User: Which surface of the target does this binder cover? The target is an NlpC/P60 family protein from Aneurinibacillus migulanus, and the binder is an 84-residue minibinder.

Target: MRREFWLTISLLISLLLSPATTHATVLQSYTVQPGDTLYSIAIENETTVSQLLHLNPDIRDANDLVAGQHIHLQEILAEDIALNTVQTAEALIGKTSFTDTSFLYNILKQNGIHVQTLDRQTLLTKGTFIEKSELKPGDIVFYSVKKHPSFVSHAALYAGEGKIIHAVDGYVRMDIMDLADKSYETARRVIE

Starting binder: MTRKELEKKGLRLDEKIAKVVIEKDEEATKLFLKFGRPSHRLIKALKNAGKIPEEEVQKAIKLFEEFLKENEETLKKVLAKADQ

Predicted complex (target, then binder):
């Protein structure tokens, strides 16, 4: 009996600037591998060649596929991606070898969100501002060790219900978001 | 200033301040952490004008304008750095 290795689907996400009357969606995407066809990709992802052509207007027909090309597979609700990101974070509880930003980068990338930075100051500028009262699972929460805005020193994933998942003190854990040694500063939504 | 122009100003200021934040400027970071709420509330209120009470739209505009006035000197310094 042979094991088959399936390629991990990489999700490339672009924010949709939508009218207030539409739900936020994200385009799930895939990097074309050597030997792929739109037909083989469609079968592997339980979709159709027609759907793939619709989502990828730069592809004029099914024969225009090039290895290394990024294509969109489907639209996914941002809320579903956010919940999947929290599940990814939960699976890493107890793991070591992450910084706060490398942990967030990793869980977001696994869910197709590419923030393209490990730098906390750059991460602070990504996405959109979220009020504390409007936090949803998947939002990034930023802290300081002093109540001084210029000292943002820590970032965590909001997991819902007043809890965070973060790499701190050498490992990934879940905590109540009201940390004893840090002050809440702001939040950003990068999954939208 | 029209509402469309005001919305664009909010978005433009956010982008320019963020450029300086990325370079780890302390003053820009303080301003950015203060700017998020008034800017977000303004943009949200303007996008929903006609669907929410006009009083709420005017409150958001007033808060944004008060923020600009209260932070005028800091904003001038940060925008000068952004334009370098």
């Amino acid at each position: 009996m042979r094991r088959e290795f399936w390629l991990t689907i990489s999700l490339l996400i672009s924010l949709l600037l939508s009218p207030a009357t539409t739900h936020a969606t994200v385009l799930q995407s895939y990097t074309v591998q050597p030997g792929d066809t739109l037909y083989s990709i469609a079968i592997e992802n339980e979709t159709t060649v027609s759907q793939l052509l619709h989502l990828n207007p730069d592809i004029r027909d099914a024969n225009d596929l090039v290895a290394g090309q990024h294509i969109h597979l489907q639209e996914i609700l941002a809320e579903d991606i956010a919940l999947n990101t929290v599940q990814t974070a939960e699976a890493l509880i107890g793991k070591t070898s992450f910084t706060d930003t490398s942990f967030l980068y990793n869980i977001l990338k696994q869910n197709g969100i590419h923030v393209q930075t490990l730098d906390r100051q750059t991460l602070l500028t990504k996405g959109t501002f979220i009020e504390k009262s409007e936090l949803k699972p998947g939002d990034i929460v930023f802290y300081s060790v002093k109540k001084h805005p210029s000292f943002v020193s820590h970032a965590a994933l909001y997991a819902g219900e007043g809890k965070i998942i973060h790499a701190v003190d050498g490992y990934v854990r879940m905590d109540i978001m009201d940390l004893a040694d840090k002050s809440y500063e702001t939040a950003r939504r990068v999954i939208e | 200033m029209t509402r469309k122009e005001l919305e664009k100003k909010g978005l433009r200021l956010d982008e320019k301040i963020a450029k300086v934040v990325i370079e780890k400027d302390e003053e820009a970071t303080k301003l950015f952490l203060k700017f998020g709420r008034p800017s977000h509330r303004l943009i949200k209120a303007l996008k929903n004008a006609g669907k929410i009470p006009e009083e709420e739209v005017q409150k958001a505009i007033k808060l944004f304008e008060e923020f600009l006035k209260e932070n005028e000197e800091t904003l001038k310094k940060v925008l000068a750095k952004a334009d370098q």

Advisor: The binder's first two helices cover the target's helical stretch from Q121 to T125, loop residues D119, F129, E131 and E134, and strand residues T186 and R188. Every structure and change in binding here is computed, with no measurement to confirm it. Each step is compared with the baseline, the best design so far.

User: Is the G36I+H40M variant a stronger or weaker binder than the baseline?

Advisor: Much weaker, by prediction, so the start remains the baseline. In binder helix 2, G36 grazes target F129 and H40 rests against it. The variant has no reliable placement. Isoleucine may crowd the site, or methionine may replace a ring poorly.

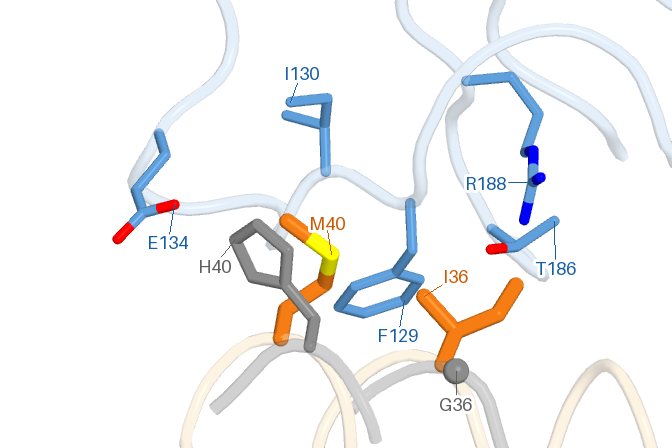
G36I+H40M laid onto the earlier pose near target F129, T186 and R188, with old side chains gray, new ones orange and target residues blue. Here and below, any dashes link polar atoms that lie close in one sampled model; the text follows the consensus of the predictions, so the two can differ.

User: Does K51W improve binding to the target?

Advisor: No, predicted binding gets far worse. K51 lies in a binder loop with no lasting target contact, yet tryptophan there leaves the docking uncertain. The contacts don't explain this.

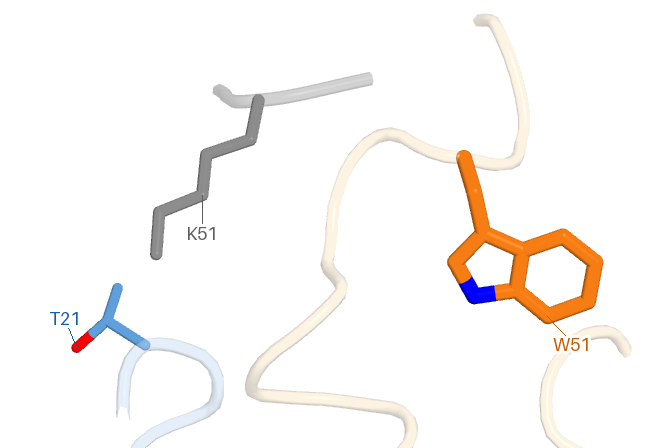
K51W laid onto the earlier pose, with target T21.

User: Would T29L+R37F+H40F make a stronger or a weaker candidate?

Advisor: A far weaker one, the prediction suggests, with no clear binding position. All three sit in helix 2. Leucine cannot make T29's hydrogen bond to target Q121, and phenylalanine cannot make R37's salt bridge to target E131. Those losses may outweigh anything the new rings offer target F129.

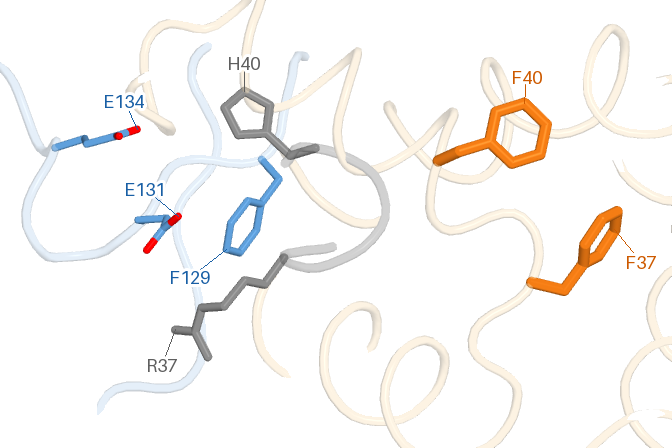
R37F+H40F laid onto the earlier pose beside target F129, E131 and E134.

User: Would the binder bind better or worse after E26Q+F32V+K51R?

Advisor: Much worse, as modelled, and it finds no dependable pose. Of these binder residues, only F32 in helix 2 steadily touches the target, at L124, T125 and R188. Valine may be too short to fill that space, though its effect isn't isolated.

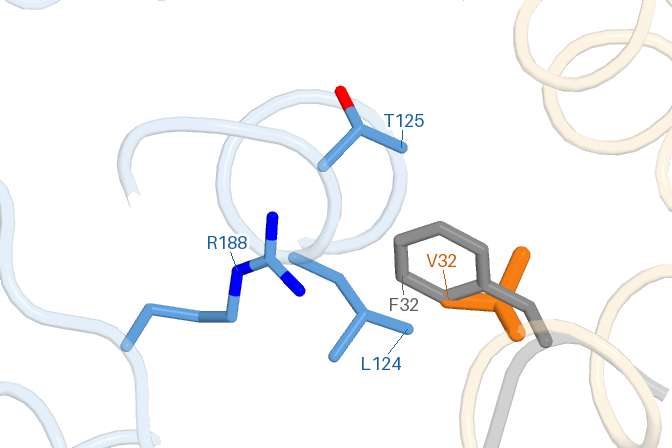
F32V laid onto the earlier pose near target L124, T125 and R188.

User: Should I expect K24R to leave binding intact, or change it?

Advisor: Expect a large change for the worse. Like lysine, arginine in this binder loop pairs with target D119 and touches Q121, but the pose shifts. Binder F32 loses its packing against L124 and R188, and binder R37 leaves F129. New hydrogen bonds to R188 and the T125 backbone apparently don't compensate.

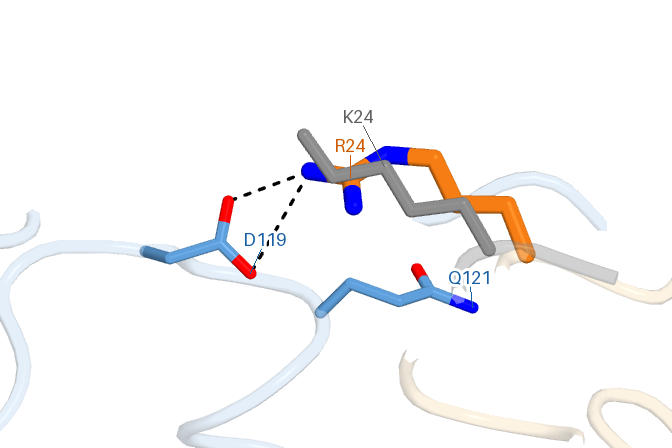
K24R beside target D119 and Q121.

User: Should G36W be avoided?

Advisor: Yes, predicted binding drops sharply. Glycine only brushes target F129, and with tryptophan the binder cannot be placed reliably. Such a large ring probably holds helix 2 away from the surface.

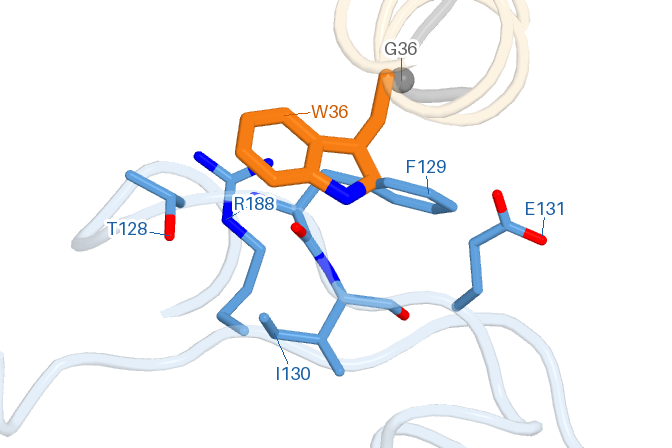
G36W laid onto the earlier pose near target F129, E131 and R188.

User: Is V21S+R37W+H40F stronger or weaker than the baseline?

Advisor: Far weaker in the prediction, with uncertain docking. V21 in helix 1 touches target T125 and hydrogen-bonds through its backbone to Q121. Serine offers less nonpolar surface, tryptophan removes the charge that pairs with target E131, and phenylalanine alters the ring against F129. Any could contribute.

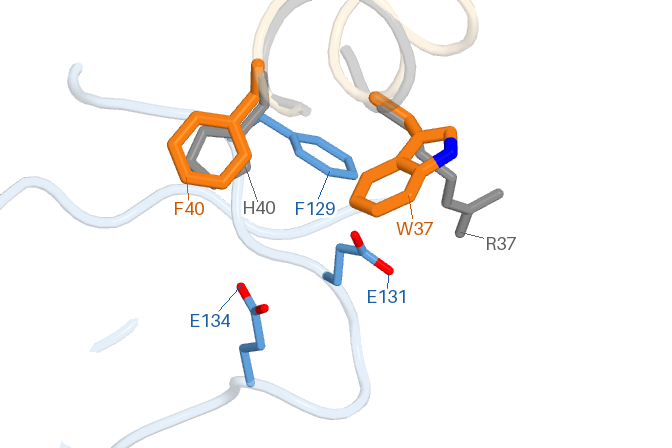
R37W+H40F laid onto the earlier pose beside target F129, E131 and E134.

User: Does A18Y+E26T improve binding?

Advisor: No, computed binding is much worse, and no convincing pose emerges. A18 in helix 1 sits against target T125, while E26 in helix 2 has no regular contact. A rigid ring may fit poorly beside T125, but the threonine could also matter.

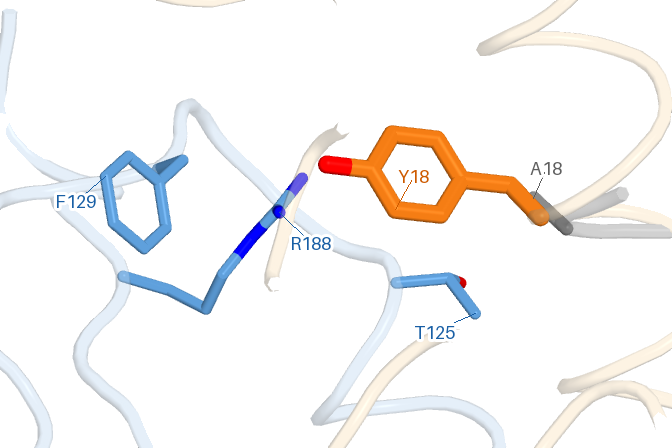
A18Y laid onto the earlier pose near target T125, F129 and R188.

User: Would L33Y+H40Y be a stronger or a weaker candidate?

Advisor: Much weaker, it seems from the prediction. In helix 2, L33 meets target T186 and H40 meets F129. With two tyrosines the placement becomes unreliable, perhaps because one or both are too bulky.

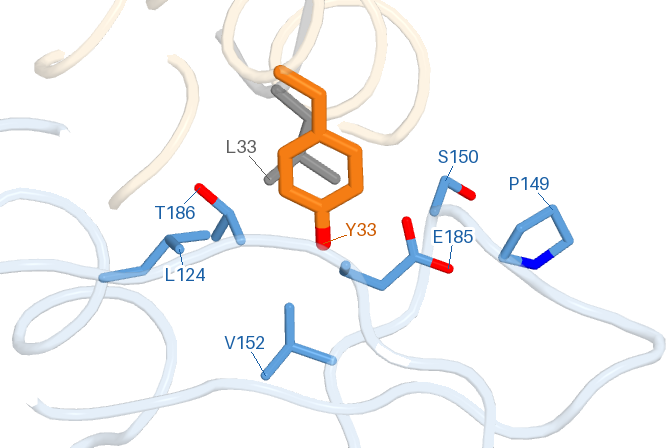
L33Y near target S150, V152, E185 and T186.

User: Would the binder bind better or worse after G36Y?

Advisor: Far worse, according to the modelling. Glycine's light touch on target F129 gives way to an uncertain pose. As with tryptophan, there seems to be too little room for an aromatic ring.

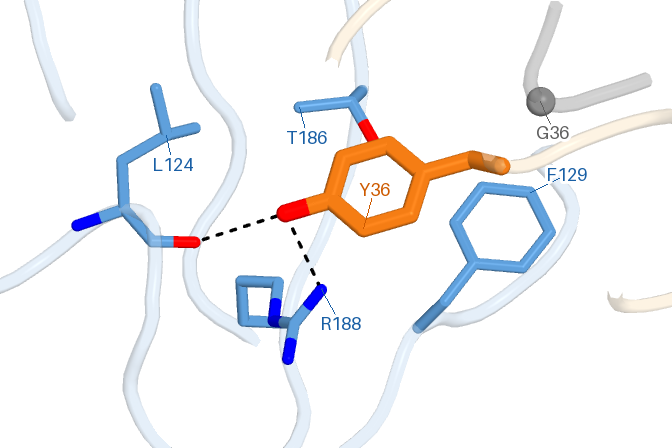
G36Y near target F129, T186 and R188.

User: Should I expect R37N to leave binding intact, or change it?

Advisor: Expect it to worsen greatly. Arginine lies along target F129 and forms a salt bridge with E131. Asparagine is shorter and neutral, and this replacement alone leaves the docking unresolved, suggesting that reach, charge or both matter.

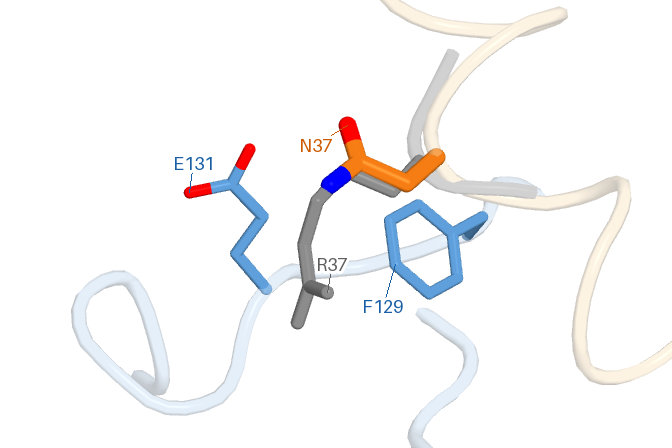
R37N beside target F129 and E131.

User: Should G36N+E72K be avoided?

Advisor: No, it boosts predicted binding and becomes the baseline. N36 makes fuller contact with target F129 than glycine does. The pose shifts, with binder L33 reaching target E185 and binder F32 leaving R188. A modest polar side chain may fit where bulky ones don't. Position 72 in helix 3 has no steady contact before or after, but its charge reversal could share the credit.

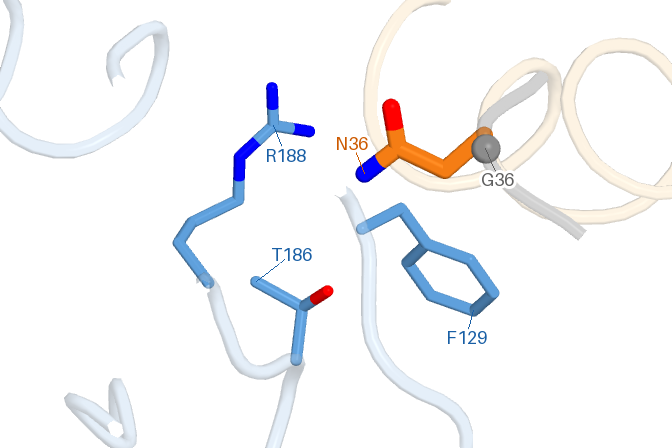
G36N near target F129, T186 and R188.

User: Is V21L+K30R stronger or weaker than this baseline?

Advisor: It is predicted to be far weaker, without a trustworthy pose, so it is dropped. V21 touches target T125, and K30 in helix 2 touches target S150. Both replacements keep the chemistry but add size, which may disturb a close fit.

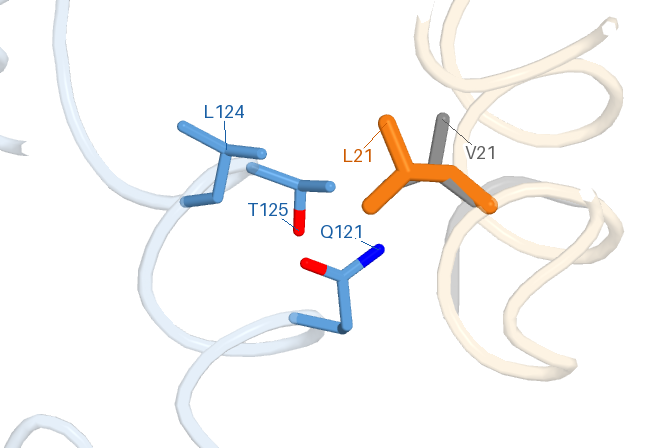
V21L laid onto the earlier pose near target Q121, L124 and T125.

User: Does A18K+S39E+E65L improve binding?

Advisor: Yes, in the prediction, and all three enter the baseline. K18 keeps alanine's contact with target T125 and adds a hydrogen bond to its backbone, though it approaches the like-charged R188, and binder F32 loses T125. Flexible lysine may reach a partner that tyrosine cannot. Positions 39 in helix 2 and 65 in helix 3 still lack steady contacts, but no replacement is isolated.

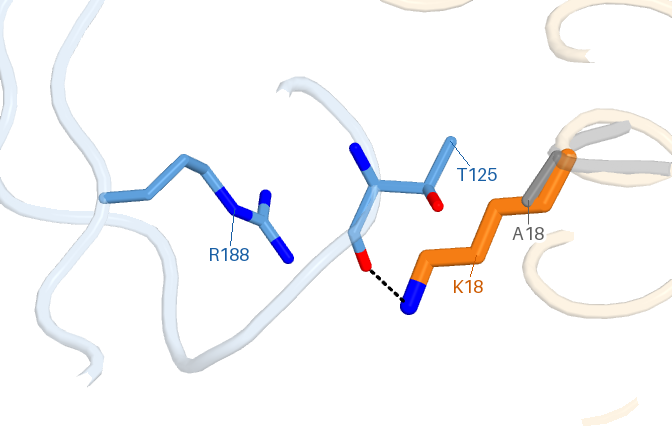
A18K beside target T125 and R188.

User: Would F32L+L33W be a stronger or a weaker candidate?

Advisor: A much weaker one, as computed, so the baseline stays. Binder F32 rests on target L124, and L33 on S150, E185 and T186. Shrinking one and enlarging the other leaves no clear pose, perhaps by opening a gap beside a clash.

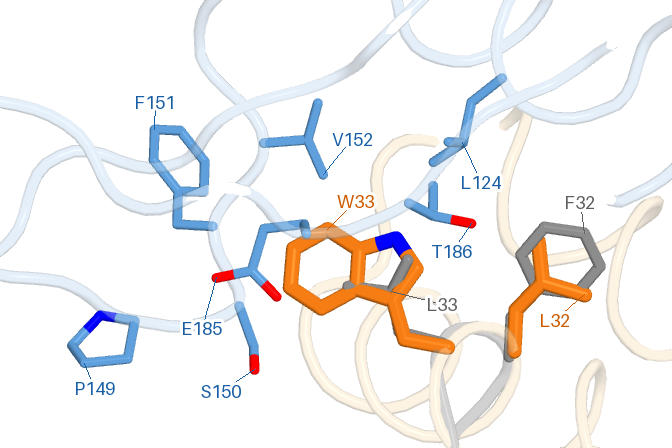
F32L+L33W laid onto the earlier pose near target L124, S150, E185 and T186.

User: Would the binder bind better or worse after E66K?

Advisor: Far worse, the prediction says, with the placement in doubt, so it isn't kept. E66 in helix 3 has no lasting target contact, and the interface offers no explanation.

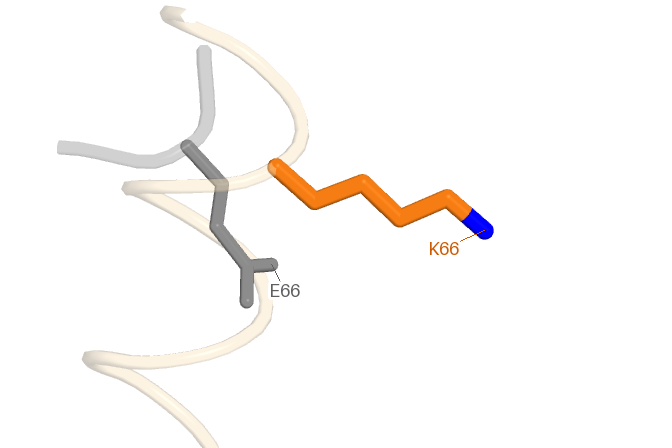
E66K, with no target residue close enough to draw.

User: Should I expect V21I+K30D+F32W to leave binding intact, or change it?

Advisor: Expect a steep decline, which leaves the baseline unchanged. D30 adds a hydrogen bond to target S150, and W32 trades packing against L124 for a bond to its backbone. But the pose shifts: I21 keeps T125 while losing its backbone bond to Q121, and binder I22 and K24 slip off target T122 and Q121. The lost fit along this target helix probably outweighs the new bonds.

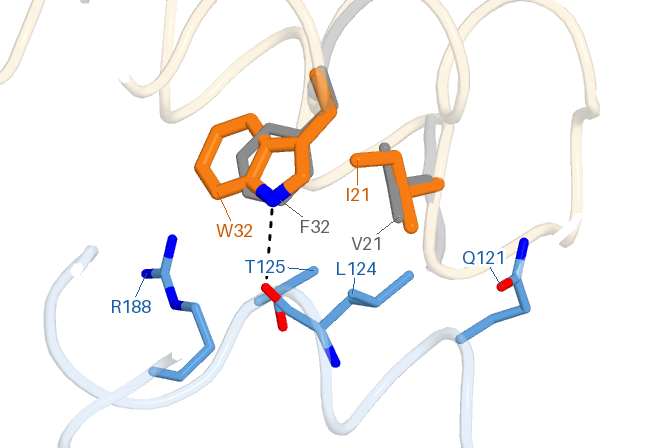
V21I+F32W, with the old binder laid onto the new pose, near target Q121, L124, T125 and R188.

User: Should E23A be avoided?

Advisor: No, predicted binding improves, and it joins the baseline. Neither residue at this helix 1 position steadily touches the target, but neighbouring I22 gains contact with target T125. The effect looks indirect, perhaps because alanine favors the helix.

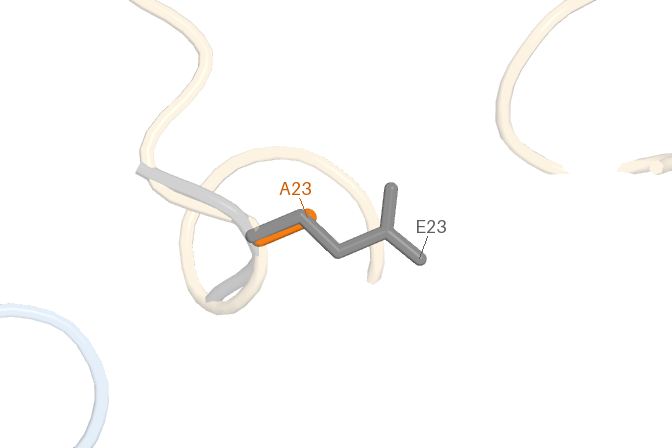
E23A, with no target residue close enough to draw.

User: Which design is best overall, and what does this target want?

Advisor: The best carries A18K+E23A+G36N+S39E+E65L+E72K. It is predicted to bind far better than the start, with a confidently modelled interface.

Final binder: MTRKELEKKGLRLDEKIKKVVIAKDEEATKLFLKFNRPEHRLIKALKNAGKIPEEEVQKAIKLFLEFLKENKETLKKVLAKADQ

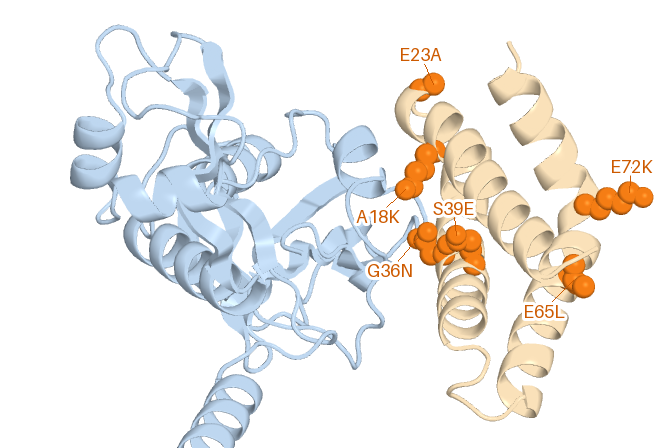
The whole final complex, with the target pale blue, the binder pale orange and side chains that differ from the start as orange spheres.

Along the target's helix, the predictions favor snug nonpolar contacts from binder V21, I22 and F32, with hydrogen bonds from T29 and the V21 backbone to Q121, and from K18 to the T125 backbone. Binder K30 meets target S150, and L33 covers S150, V152 and T186. Around target F129, they favor binder H40, a long R37 and a modest polar N36, which hydrogen-bonds to target R188 in the final model. Positive side chains meet the target's acids: K24, rather than arginine, at D119, and R37 and R41 at E131.

The predictions argue against aromatic rings at binder position 36, against losing R37 and, less certainly because those replacements come in groups, against resizing V21, F32 or L33 or replacing H40. Away from the contacts they favor A23 and disfavor W51 and K66, so even those positions need care.